# Mutations in a minibinder for an Iodobacter DUF1993 protein

The target is a DUF1993 domain-containing protein from Iodobacter.

Target sequence: MSLYDVSVVVFIHHLERVNFMLQKVAKHIIEEKLDEEALLKTSLKKDMFPFGMQVLIGMDFSLRAIKPLLNKKIIVEDMPINTLEQLQLRLQNRIEILNGVSQQDVDDLENLKMADKAGDAIFEANGSVFIMQYAMPNFFFHLCMAHAILRCEGYPIGKGDFDGIHQYQRGFSFFEANNND

Starting design, the first parent: MSEYEEIMETLRELAEESDEDVSEEELEEMAEVIQEYLDDNPEMTFQALMEQYNIGDISDLRNLVQFIKAFRK

Computed backbone of the complex, before any changes:
């Protein structure tokens, strides 16, 4: 199993899962007449990043993982994100960038010294360690924060929506009260 | 040291460590965006923001600034 298979493929998969969850969330917002801009600005605590930023920061770590393979000029989009559709377009752009990176180029990172500043310290490692111990854990940290916000706000999202693996029987619900009134 | 001065000191340090040319004007613009975010989110300190995002170099701060701008009212 190559470094590409355990990194870029995983990033793409989970960014696609985020898009899938956003589709379900958008449908729920329409059905329940909720405010999508309010969701984008909702946080778990006042000192934590809101939902929209958690998603953006999470996807940013997928690019940090392969930063040496990206050209020095970073195309910065300054388009506002006031809707889930705009957030989904940003995700699709990142997936396209990741799809454009070759397996061989990623596999060659294994022998490359990579570094980031971590507080007052410098974290330096070969590419495999940098991706697996730094970039990927941070990617999932922020995507899990985004998932937690959806859960706290009552959206009908579960672990299977996040990972695309867990399946539940039709009609199953953790939240449904057994109330026939 | 003021919060703005702390932000600017951090931006200058990261710019010095970079091989990119970053003007003082750009650093000031970035600092203003960050300061405005912190003013609007008073429970968020600059240290907490830096810790939650994991700033590796100046380009990471540019990305953070762009993320903040994306959600401006």
């Amino acid at each position: 199993m190559s470094l590409y298979d355990v990194s870029v493929v995983v990033f793409i998969h989970h960014l696609e899962r985020v898009n899938f969850m956003l589709q379900k969330v958008a449908k729920h917002i329409i059905e329940e007449k909720l405010d999508e801009e309010a969701l984008l600005k909702t946080s778990l605590k006042k000192d934590m990043f809101p939902f929209g930023m958690q998603v953006l920061i999470g996807m940013d770590f997928s690019l940090r993982a392969i930063k040496p393979l990206l050209n020095k000029k970073i195309i910065v989009e300054d388009m506002p994100i006031n809707t889930l559709e705009q957030l989904q377009l940003r995700l699709q752009n990142r997936i396209e960038i990741l799809n454009g990176v070759s397996q061989q180029d990623v596999d060659d990172l294994e022998n490359l010294k990579m570094a980031d500043k971590a507080g007052d310290a410098i974290f330096e490692a070969n590419g495999s360690v940098f991706i697996m111990q730094y970039a990927m854990p941070n990617f999932f940290f922020h995507l899990c924060m985004a998932h937690a916000i959806l859960r706290c706000e009552g959206y009908p999202i579960g672990k299977g929506d996040f990972d695309g693996i867990h399946q539940y029987q039709r009609g199953f619900s953790f939240f449904e009260a057994n109330n026939n009134d | 040291m003021s919060e703005y001065e702390e932000i600017m000191e951090t931006l200058r340090e990261l710019a010095e460590e970079s091989d990119e040319d970053v003007s003082e004007e750009e650093l000031e613009e970035m600092a203003e965006v960050i300061q405005e975010y912190l003013d609007d989110n008073p429970e968020m300190t600059f240290q907490a923001l830096m810790e939650q995002y994991n700033i590796g170099d100046i380009s990471d701060l540019r990305n953070l600034v762009q993320f903040i701008k994306a959600f401006r009212k």

The structures and the binding changes described here are all computed, not measured in a lab.

## Y53T/D57R

What happens when binder Y53 in helix 3 becomes threonine and binder D57, in the loop that follows, becomes arginine?

Result: Computed binding goes down sharply, and the parent stays as it is. In the parent, Y53 packs against target F49 and I57 and hydrogen-bonds to target D60, while D57 forms a salt bridge with target K67. The candidate has no reliably predicted pose, so its new contacts can't be read. A likely reason is that T53 is too small to replace the ring and R57 would repel K67, but the two effects can't be separated.

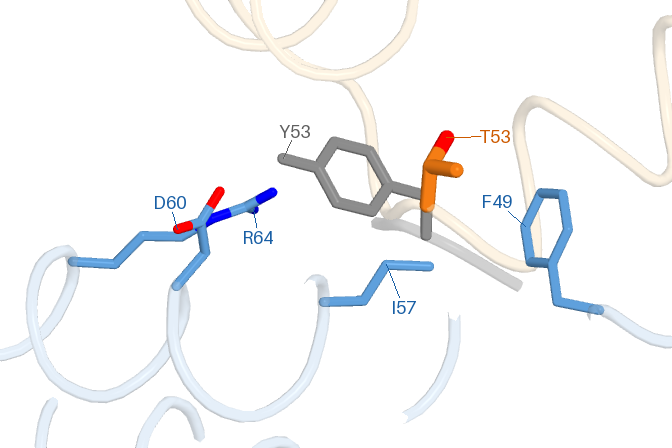
Close-up of Y53T with target F49, I57, D60 and R64; the old side chain is gray, the new one orange and the target's residues blue. Each close-up shows one of several predicted models, with close polar atoms joined by dashes; a bond that most other predictions lack is treated as absent in the text.

## Y53F/Q66T/F67W

Can binder Y53 give up only its hydroxyl, as phenylalanine, while two helix 4 residues also change, Q66 to threonine and F67 to tryptophan?

Result: This candidate is expected to reduce affinity by a large margin, so it is not kept. The parent's Q66 packs on target V76, and its F67 lies against target L56, I57 and D60. Again the model finds no dependable pose. F53 can't make the tyrosine's hydrogen bond to target D60, which may contribute, but the shorter T66 and bulkier W67 are equally open to suspicion.

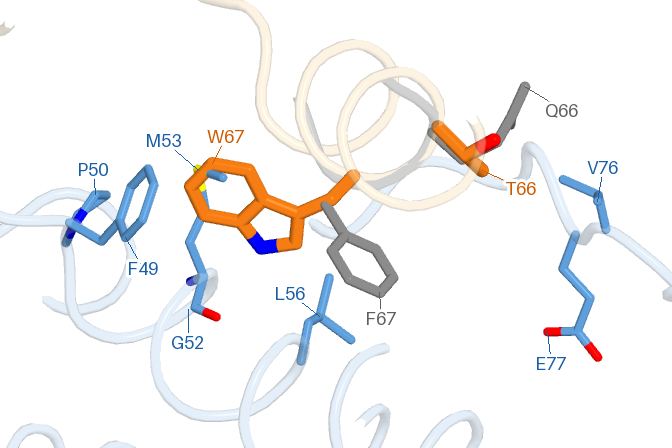
Close-up of F67W and Q66T, laid onto the earlier design's pose, with target F49, P50, G52, M53, L56, V76 and E77.

## N63R

Binder N63, in helix 4, makes only slight contact with target D60 and I74. What does arginine do there?

Result: The mutation is expected to enhance affinity, and N63R joins the parent. R63 forms a salt bridge with target D60, although it also sits near the like-charged target R64 and K67. The attraction to D60 probably outweighs that repulsion. Nearby, binder F67 gains contact with target M53, while binder Y37 loses M53 and binder F71 loses target L40.

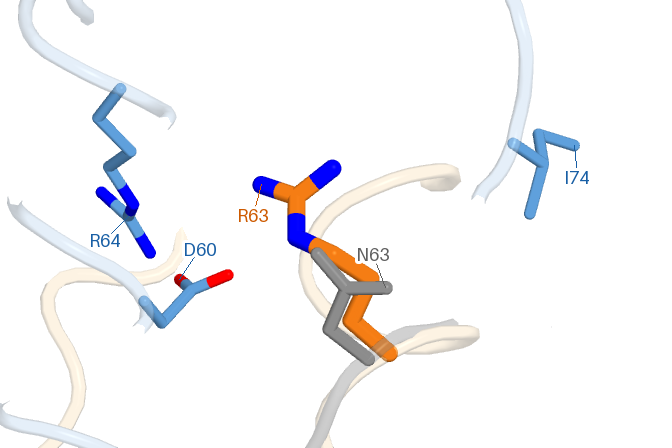
Close-up of N63R with target D60, R64 and I74.

## A70G

Binder A70, in helix 4, packs on target I81 and shares a backbone-to-backbone hydrogen bond with it. Does the position need its small methyl group?

Result: Computed binding drops steeply, and the parent is unchanged. No trustworthy pose emerges, so the fate of the I81 contacts is unknown. G70 has no side chain to cover I81, yet losing one methyl group seems too little to explain so large a fall.

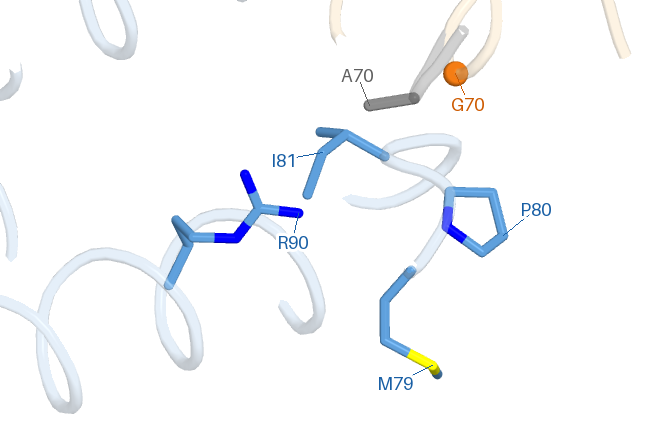
Close-up of A70G with target M79, P80, I81 and R90.

## L49W

Binder L49, in helix 3, packs on target F49. Would a large aromatic side chain serve as well?

Result: Predicted affinity holds about level, so the parent keeps L49. W49 still packs on F49, which suggests that this spot accepts greasy side chains of different sizes. Around it, binder Y37 gains F49, binder Q52 gains target M48 and binder D57 regains its salt bridge with target K67, while binder N54 loses target F61.

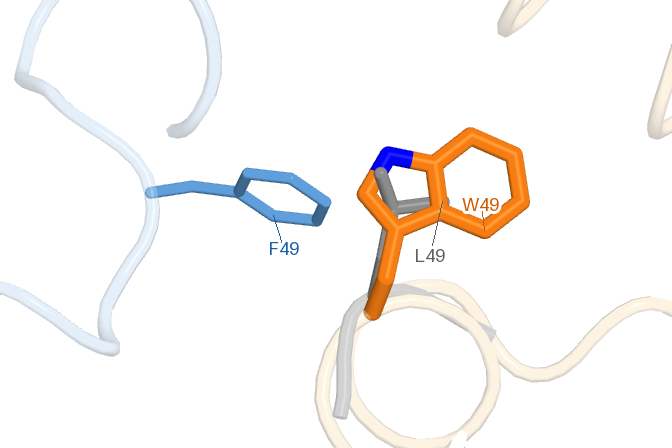
Close-up of L49W with target F49.

## E43D/A70W

What if binder E43, a loop residue resting on target K46, is shortened to aspartate while A70 is enlarged to tryptophan?

Result: A large loss of affinity is predicted, and neither mutation is carried forward. D43 still packs on K46. W70 keeps the backbone bond to target I81, adds packing on target L56, E77 and R90, and hydrogen-bonds to the backbone of E77. More contact does not mean better binding here; the tryptophan's bulk may force a poor fit, though E43D changes too.

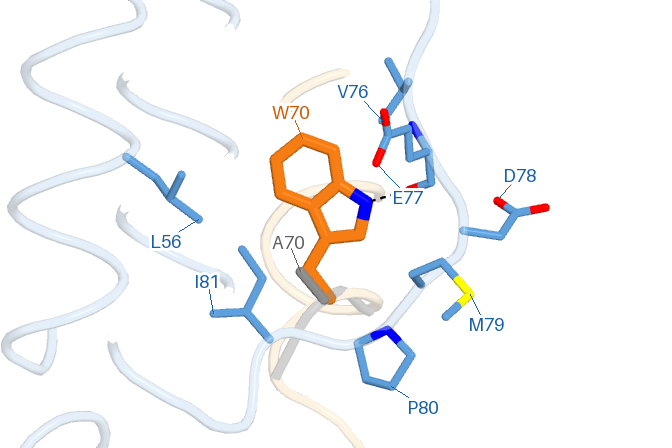
Close-up of A70W with target L56, V76, E77, D78, M79, P80 and I81.

## M44L

Binder M44, in a loop, packs on target D47, M48 and F49. Can leucine, also hydrophobic, take over?

Result: The swap is expected to reduce affinity, and M44 stays. L44 touches only D47, losing M48 and F49. Leucine's shorter, branched side chain probably can't cover the same surface as the long methionine.

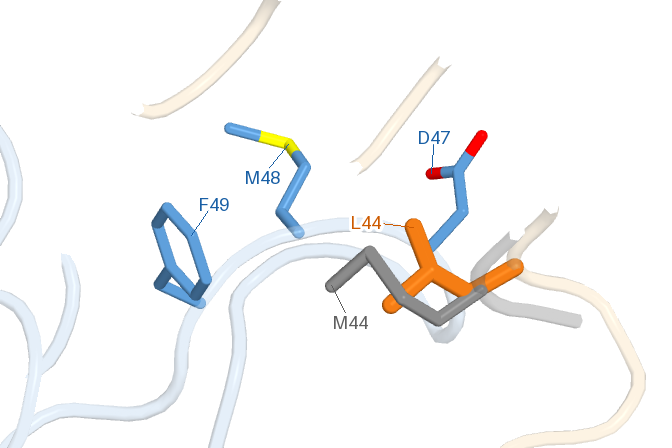
Close-up of M44L with target D47, M48 and F49.

## L49M/A70G

How does A70G fare when binder L49 also becomes methionine?

Result: Little changes in computed binding, and the parent stays in place. M49 still packs on target F49, and G70 keeps its backbone bond to target I81 while losing the packing there. On this same parent, A70G alone fares far worse. The contacts don't explain the difference, so the cost of glycine at 70 remains uncertain.

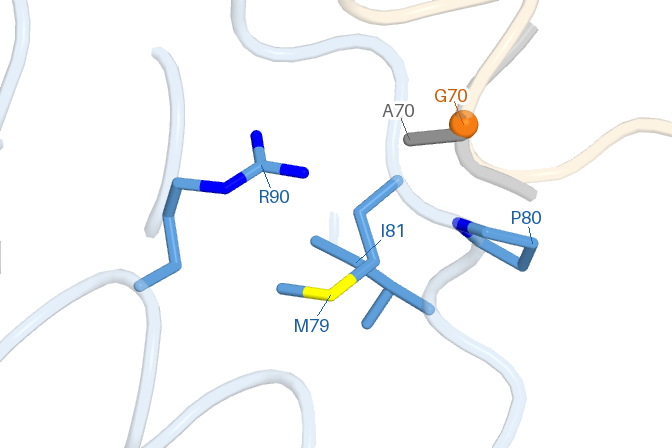
Close-up of A70G with target M79, P80, I81 and R90.

## Q52I/Q66Y

Binder Q52, in helix 3, uses its side chain to hydrogen-bond to the backbone of target D47 and F49. It also packs on F49, and its own backbone bonds to target H142. What if it becomes isoleucine, while Q66, lightly touching target I74, I75 and V76, becomes tyrosine?

Result: Predicted affinity falls a long way, and both glutamines remain. The model offers no reliable pose to inspect. Isoleucine can't make the side-chain hydrogen bonds of Q52, a plausible cause, but the share due to Q66Y is unknown.

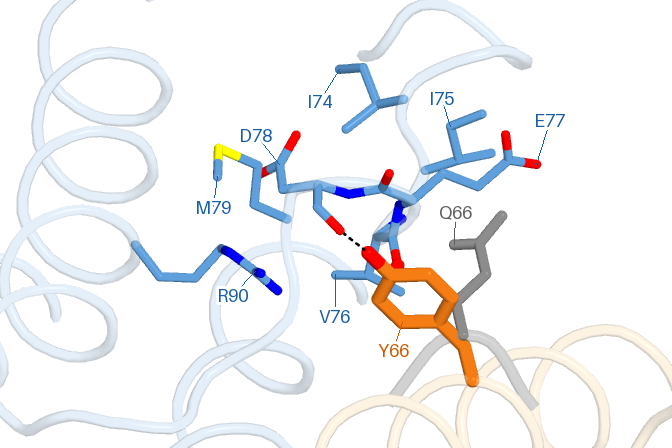
Close-up of Q66Y with target I74, I75, V76, E77, D78, M79 and R90.

## L14Y/D57S/F67D

Three binder positions change together: L14 in helix 1, which has no steady target contact; D57 in the loop, which grazes target K67; and F67 in helix 4, which packs on target M53, L56, I57 and D60. What do tyrosine, serine and aspartate do there?

Result: Computed binding goes up, and all three mutations join N63R in the parent. Y14 still finds no steady partner, S57 loses K67, and D67 keeps only M53 and L56. Elsewhere, binder Y37 gains target F49 and R63 packs on target D60, but Y53 loses its hydrogen bond to D60. These contacts don't explain the gain, nor show which mutation brings it.

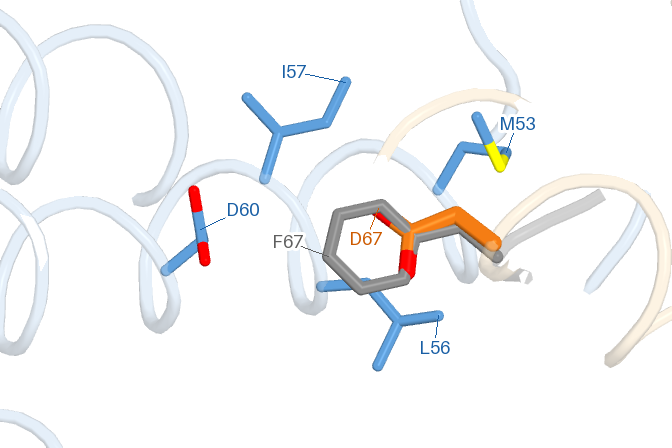
Close-up of F67D with target M53, L56, I57 and D60.

## A70P

What does proline do at binder position 70?

Result: This candidate is expected to reduce affinity, so A70 is retained. P70 packs on target P80 and I81, but the backbone bond to I81 disappears, a likely part of the loss. Binder R63 gains target I75 and binder I68 gains target M53, while binder F71 trades target L56 and I81 for L40.

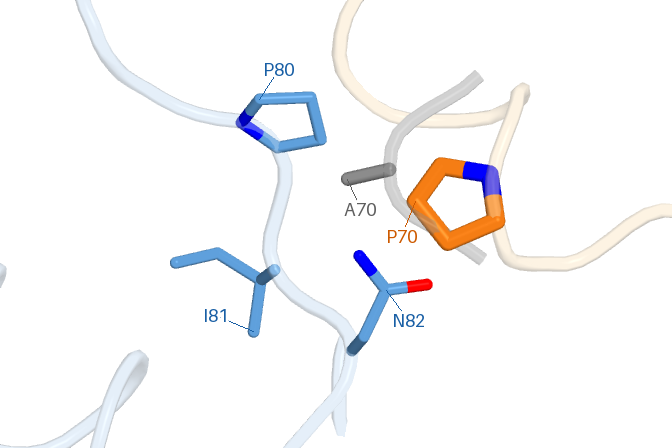
Close-up of A70P, with the old binder laid onto the new pose, and target P80, I81 and N82.

## N54A

Binder N54, in the loop after helix 3, packs on target F61, and its backbone hydrogen-bonds to target R64. Does it need its polar side chain?

Result: Apparently not: predicted affinity improves, and N54A enters the parent. A54 keeps both contacts, so the polar group was perhaps adding little. Around it, Y53 regains its hydrogen bond to target D60, binder G56 gains a backbone-to-backbone bond with target K117, and binder D60 packs on R64.

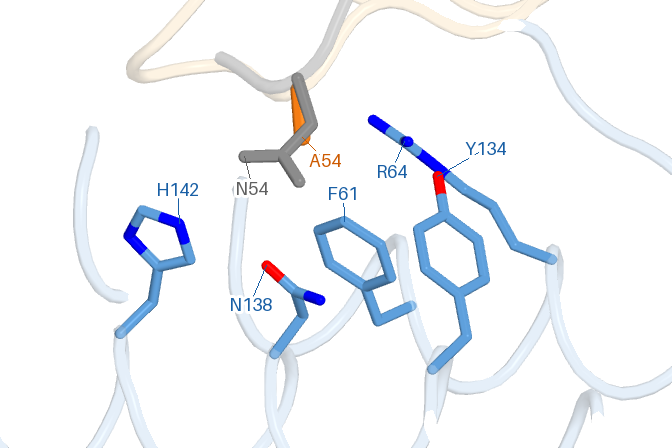
Close-up of N54A with target F61, R64, Y134, N138 and H142.

## Y14E

In the current parent, binder Y14 packs on target K117. Is a negative charge a better partner for that lysine?

Result: The two come out about equal in computed binding, and Y14 stays. E14 forms a salt bridge with K117, but Y53 loses target D60, G56 loses its backbone bond to K117, and Q66 loses target V76. Binder D60 also comes near the like-charged target D60. The new attraction is probably offset by these changes.

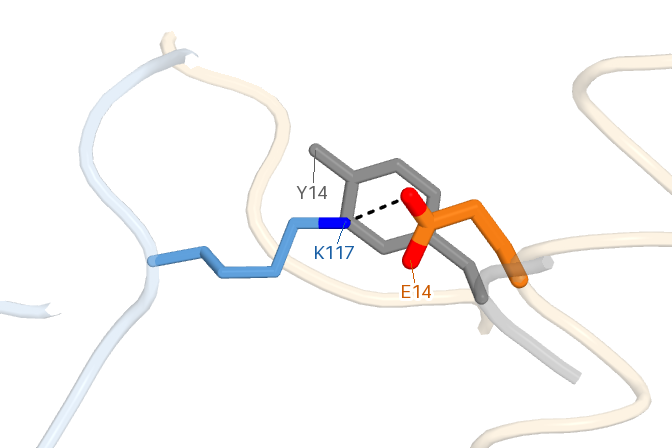
Close-up of Y14E with target K117.

## Q52Y/I68M

Can tyrosine replace binder Q52, while I68 in helix 4, which only grazes target M53, becomes methionine?

Result: A steep fall in affinity is predicted, and neither mutation is adopted. Y52 packs on target F49, Q54, F141 and H142 and hydrogen-bonds to Q54, but gives up the bonds to the D47 backbone and from its own backbone to H142. R63 also loses its bond to the I75 backbone and its salt bridge with target E77. The larger ring probably can't sit where glutamine did; M68 touches M53 just as lightly as before.

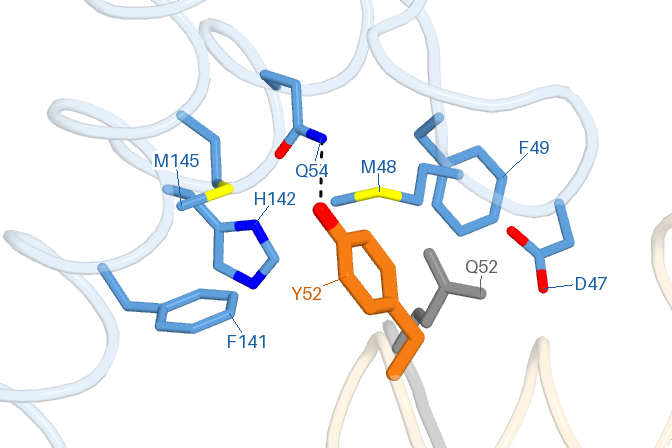
Close-up of Q52Y with target D47, M48, F49, Q54, F141, H142 and M145.

## I55P/R63Y

Binder I55, in the loop, lightly touches target K117. R63 packs on target D60, forms salt bridges with D60 and E77, hydrogen-bonds to the I75 backbone and lies near the like-charged target R94. What happens when they become proline and tyrosine?

Result: The pair is expected to enhance affinity, and both mutations pass into the parent. P55 makes only slight contact, with target R64 and K117. Y63 gives up the salt bridges but keeps the I75 bond and packs on D60, L63 and I74. Its ring may suit this mixed surface better than a charge, though I55P could also contribute. Binder D60 gains a salt bridge with target K67, and A54 loses target F61.

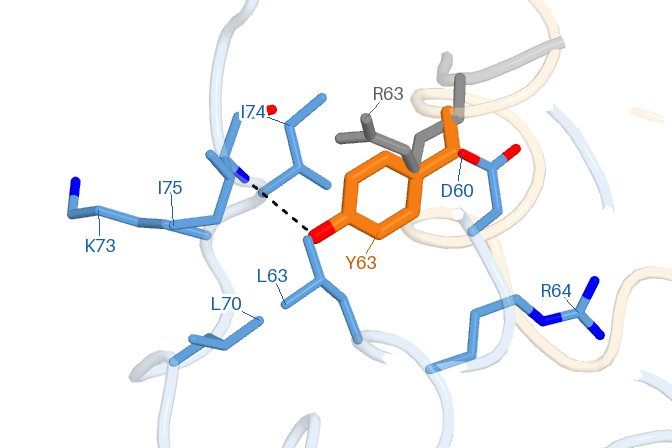
Close-up of R63Y with target D60, L63, R64, L70, K73, I74 and I75.

## E17N/Y63R

Binder E17, in helix 1, packs on target K117 and forms a salt bridge with it. What if it becomes asparagine while Y63 returns to arginine?

Result: Computed binding goes down, and the parent keeps E17 and Y63. N17 barely reaches K117 and has no charge to pair with it, a likely cost. R63 recovers the salt bridge with target E77 but loses I74 and the I75 backbone bond, and again lies near R94. The effects can't be divided between the two mutations.

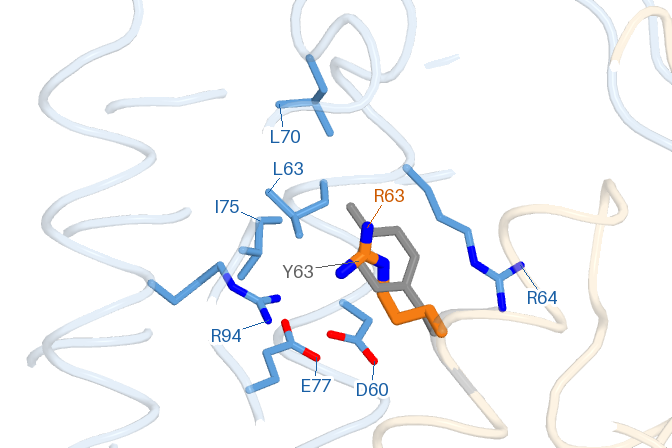
Close-up of Y63R with target D60, L63, R64, L70, I75, E77 and R94.

## E17N/G56I/A70G

Can the binder's loop take a bulky isoleucine in place of G56, with E17N and A70G alongside?

Result: Affinity is predicted to drop heavily, and the parent is untouched. N17 packs on target K117 without the salt bridge. I56 reaches target F123, F130 and Y134 but loses the backbone bond to K117, while G70 keeps its backbone bond to target I81 and loses the packing. Y53 also gives up target D60. The lost polar links to K117 probably matter, but no single mutation can be blamed.

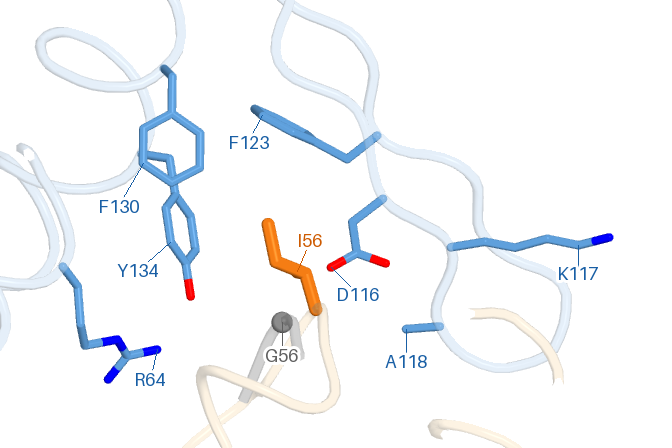
Close-up of G56I with target R64, D116, K117, A118, F123, F130 and Y134.

## G56I/S59E

What if G56I is paired instead with glutamate at binder S59, a helix 4 residue lightly touching target K67 and I74?

Result: The candidate is expected to reduce affinity and is set aside. I56 packs on target D116, K117, A118, F130 and Y134, yet the backbone bond to K117 is lost again, which may outweigh the added packing. E59 packs on I74. Y53 loses its bond to target D60, and binder D60 loses its salt bridge with K67.

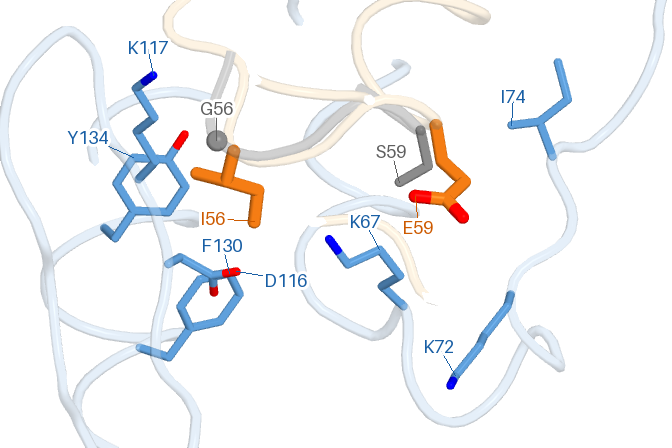
Close-up of G56I and S59E with target K67, K72, I74, D116, K117, F130 and Y134.

## The best design

The best candidate overall is the parent formed at I55P/R63Y. It carries L14Y, N54A, I55P, D57S, N63Y and F67D, and its predicted affinity is far higher than that of the starting design.

Final sequence: MSEYEEIMETLREYAEESDEDVSEEELEEMAEVIQEYLDDNPEMTFQALMEQYAPGSISDLRYLVQDIKAFRK

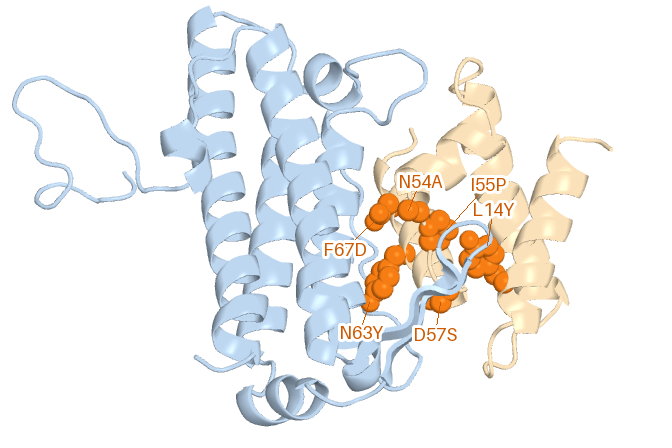
The whole final complex, with the target pale blue, the binder pale orange and the side chains that differ from the start shown as orange spheres.

## What this target wants from a binder

The predictions favor a greasy patch around target F49, flanked by precise polar contacts. Binder Y37, M44, L49, Q52 and Y53 all meet F49. Position 49 tolerates tryptophan, and methionine in a pair, but 44 favors the long, flexible methionine over leucine. At 52, glutamine looks hard to replace: isoleucine and tyrosine both accompany large losses, though each came with another mutation. Tyrosine at 53 offers both a ring and a hydrogen bond to target D60, but its replacements were never tested alone.

Target K117 favors a negative partner at binder 17, and either tyrosine or glutamate at 14. Glycine at 56 lets the backbone bond to K117 form; isoleucine loses it both times, always in company. Alanine suits 54.

Position 63 rewards more than a slight touch. Arginine helps there on its own, and tyrosine does better still when paired with I55P. Position 70, beside target I81, favors small alanine: proline does worse, tryptophan does much worse alongside E43D, and glycine gives conflicting results. Aspartate at 67 belongs to a successful trio, but its own effect is unknown.

What to avoid, on these predictions, is bulk at 56 or 70, loss of the glutamine at 52, and trading a specific polar bond for extra packing.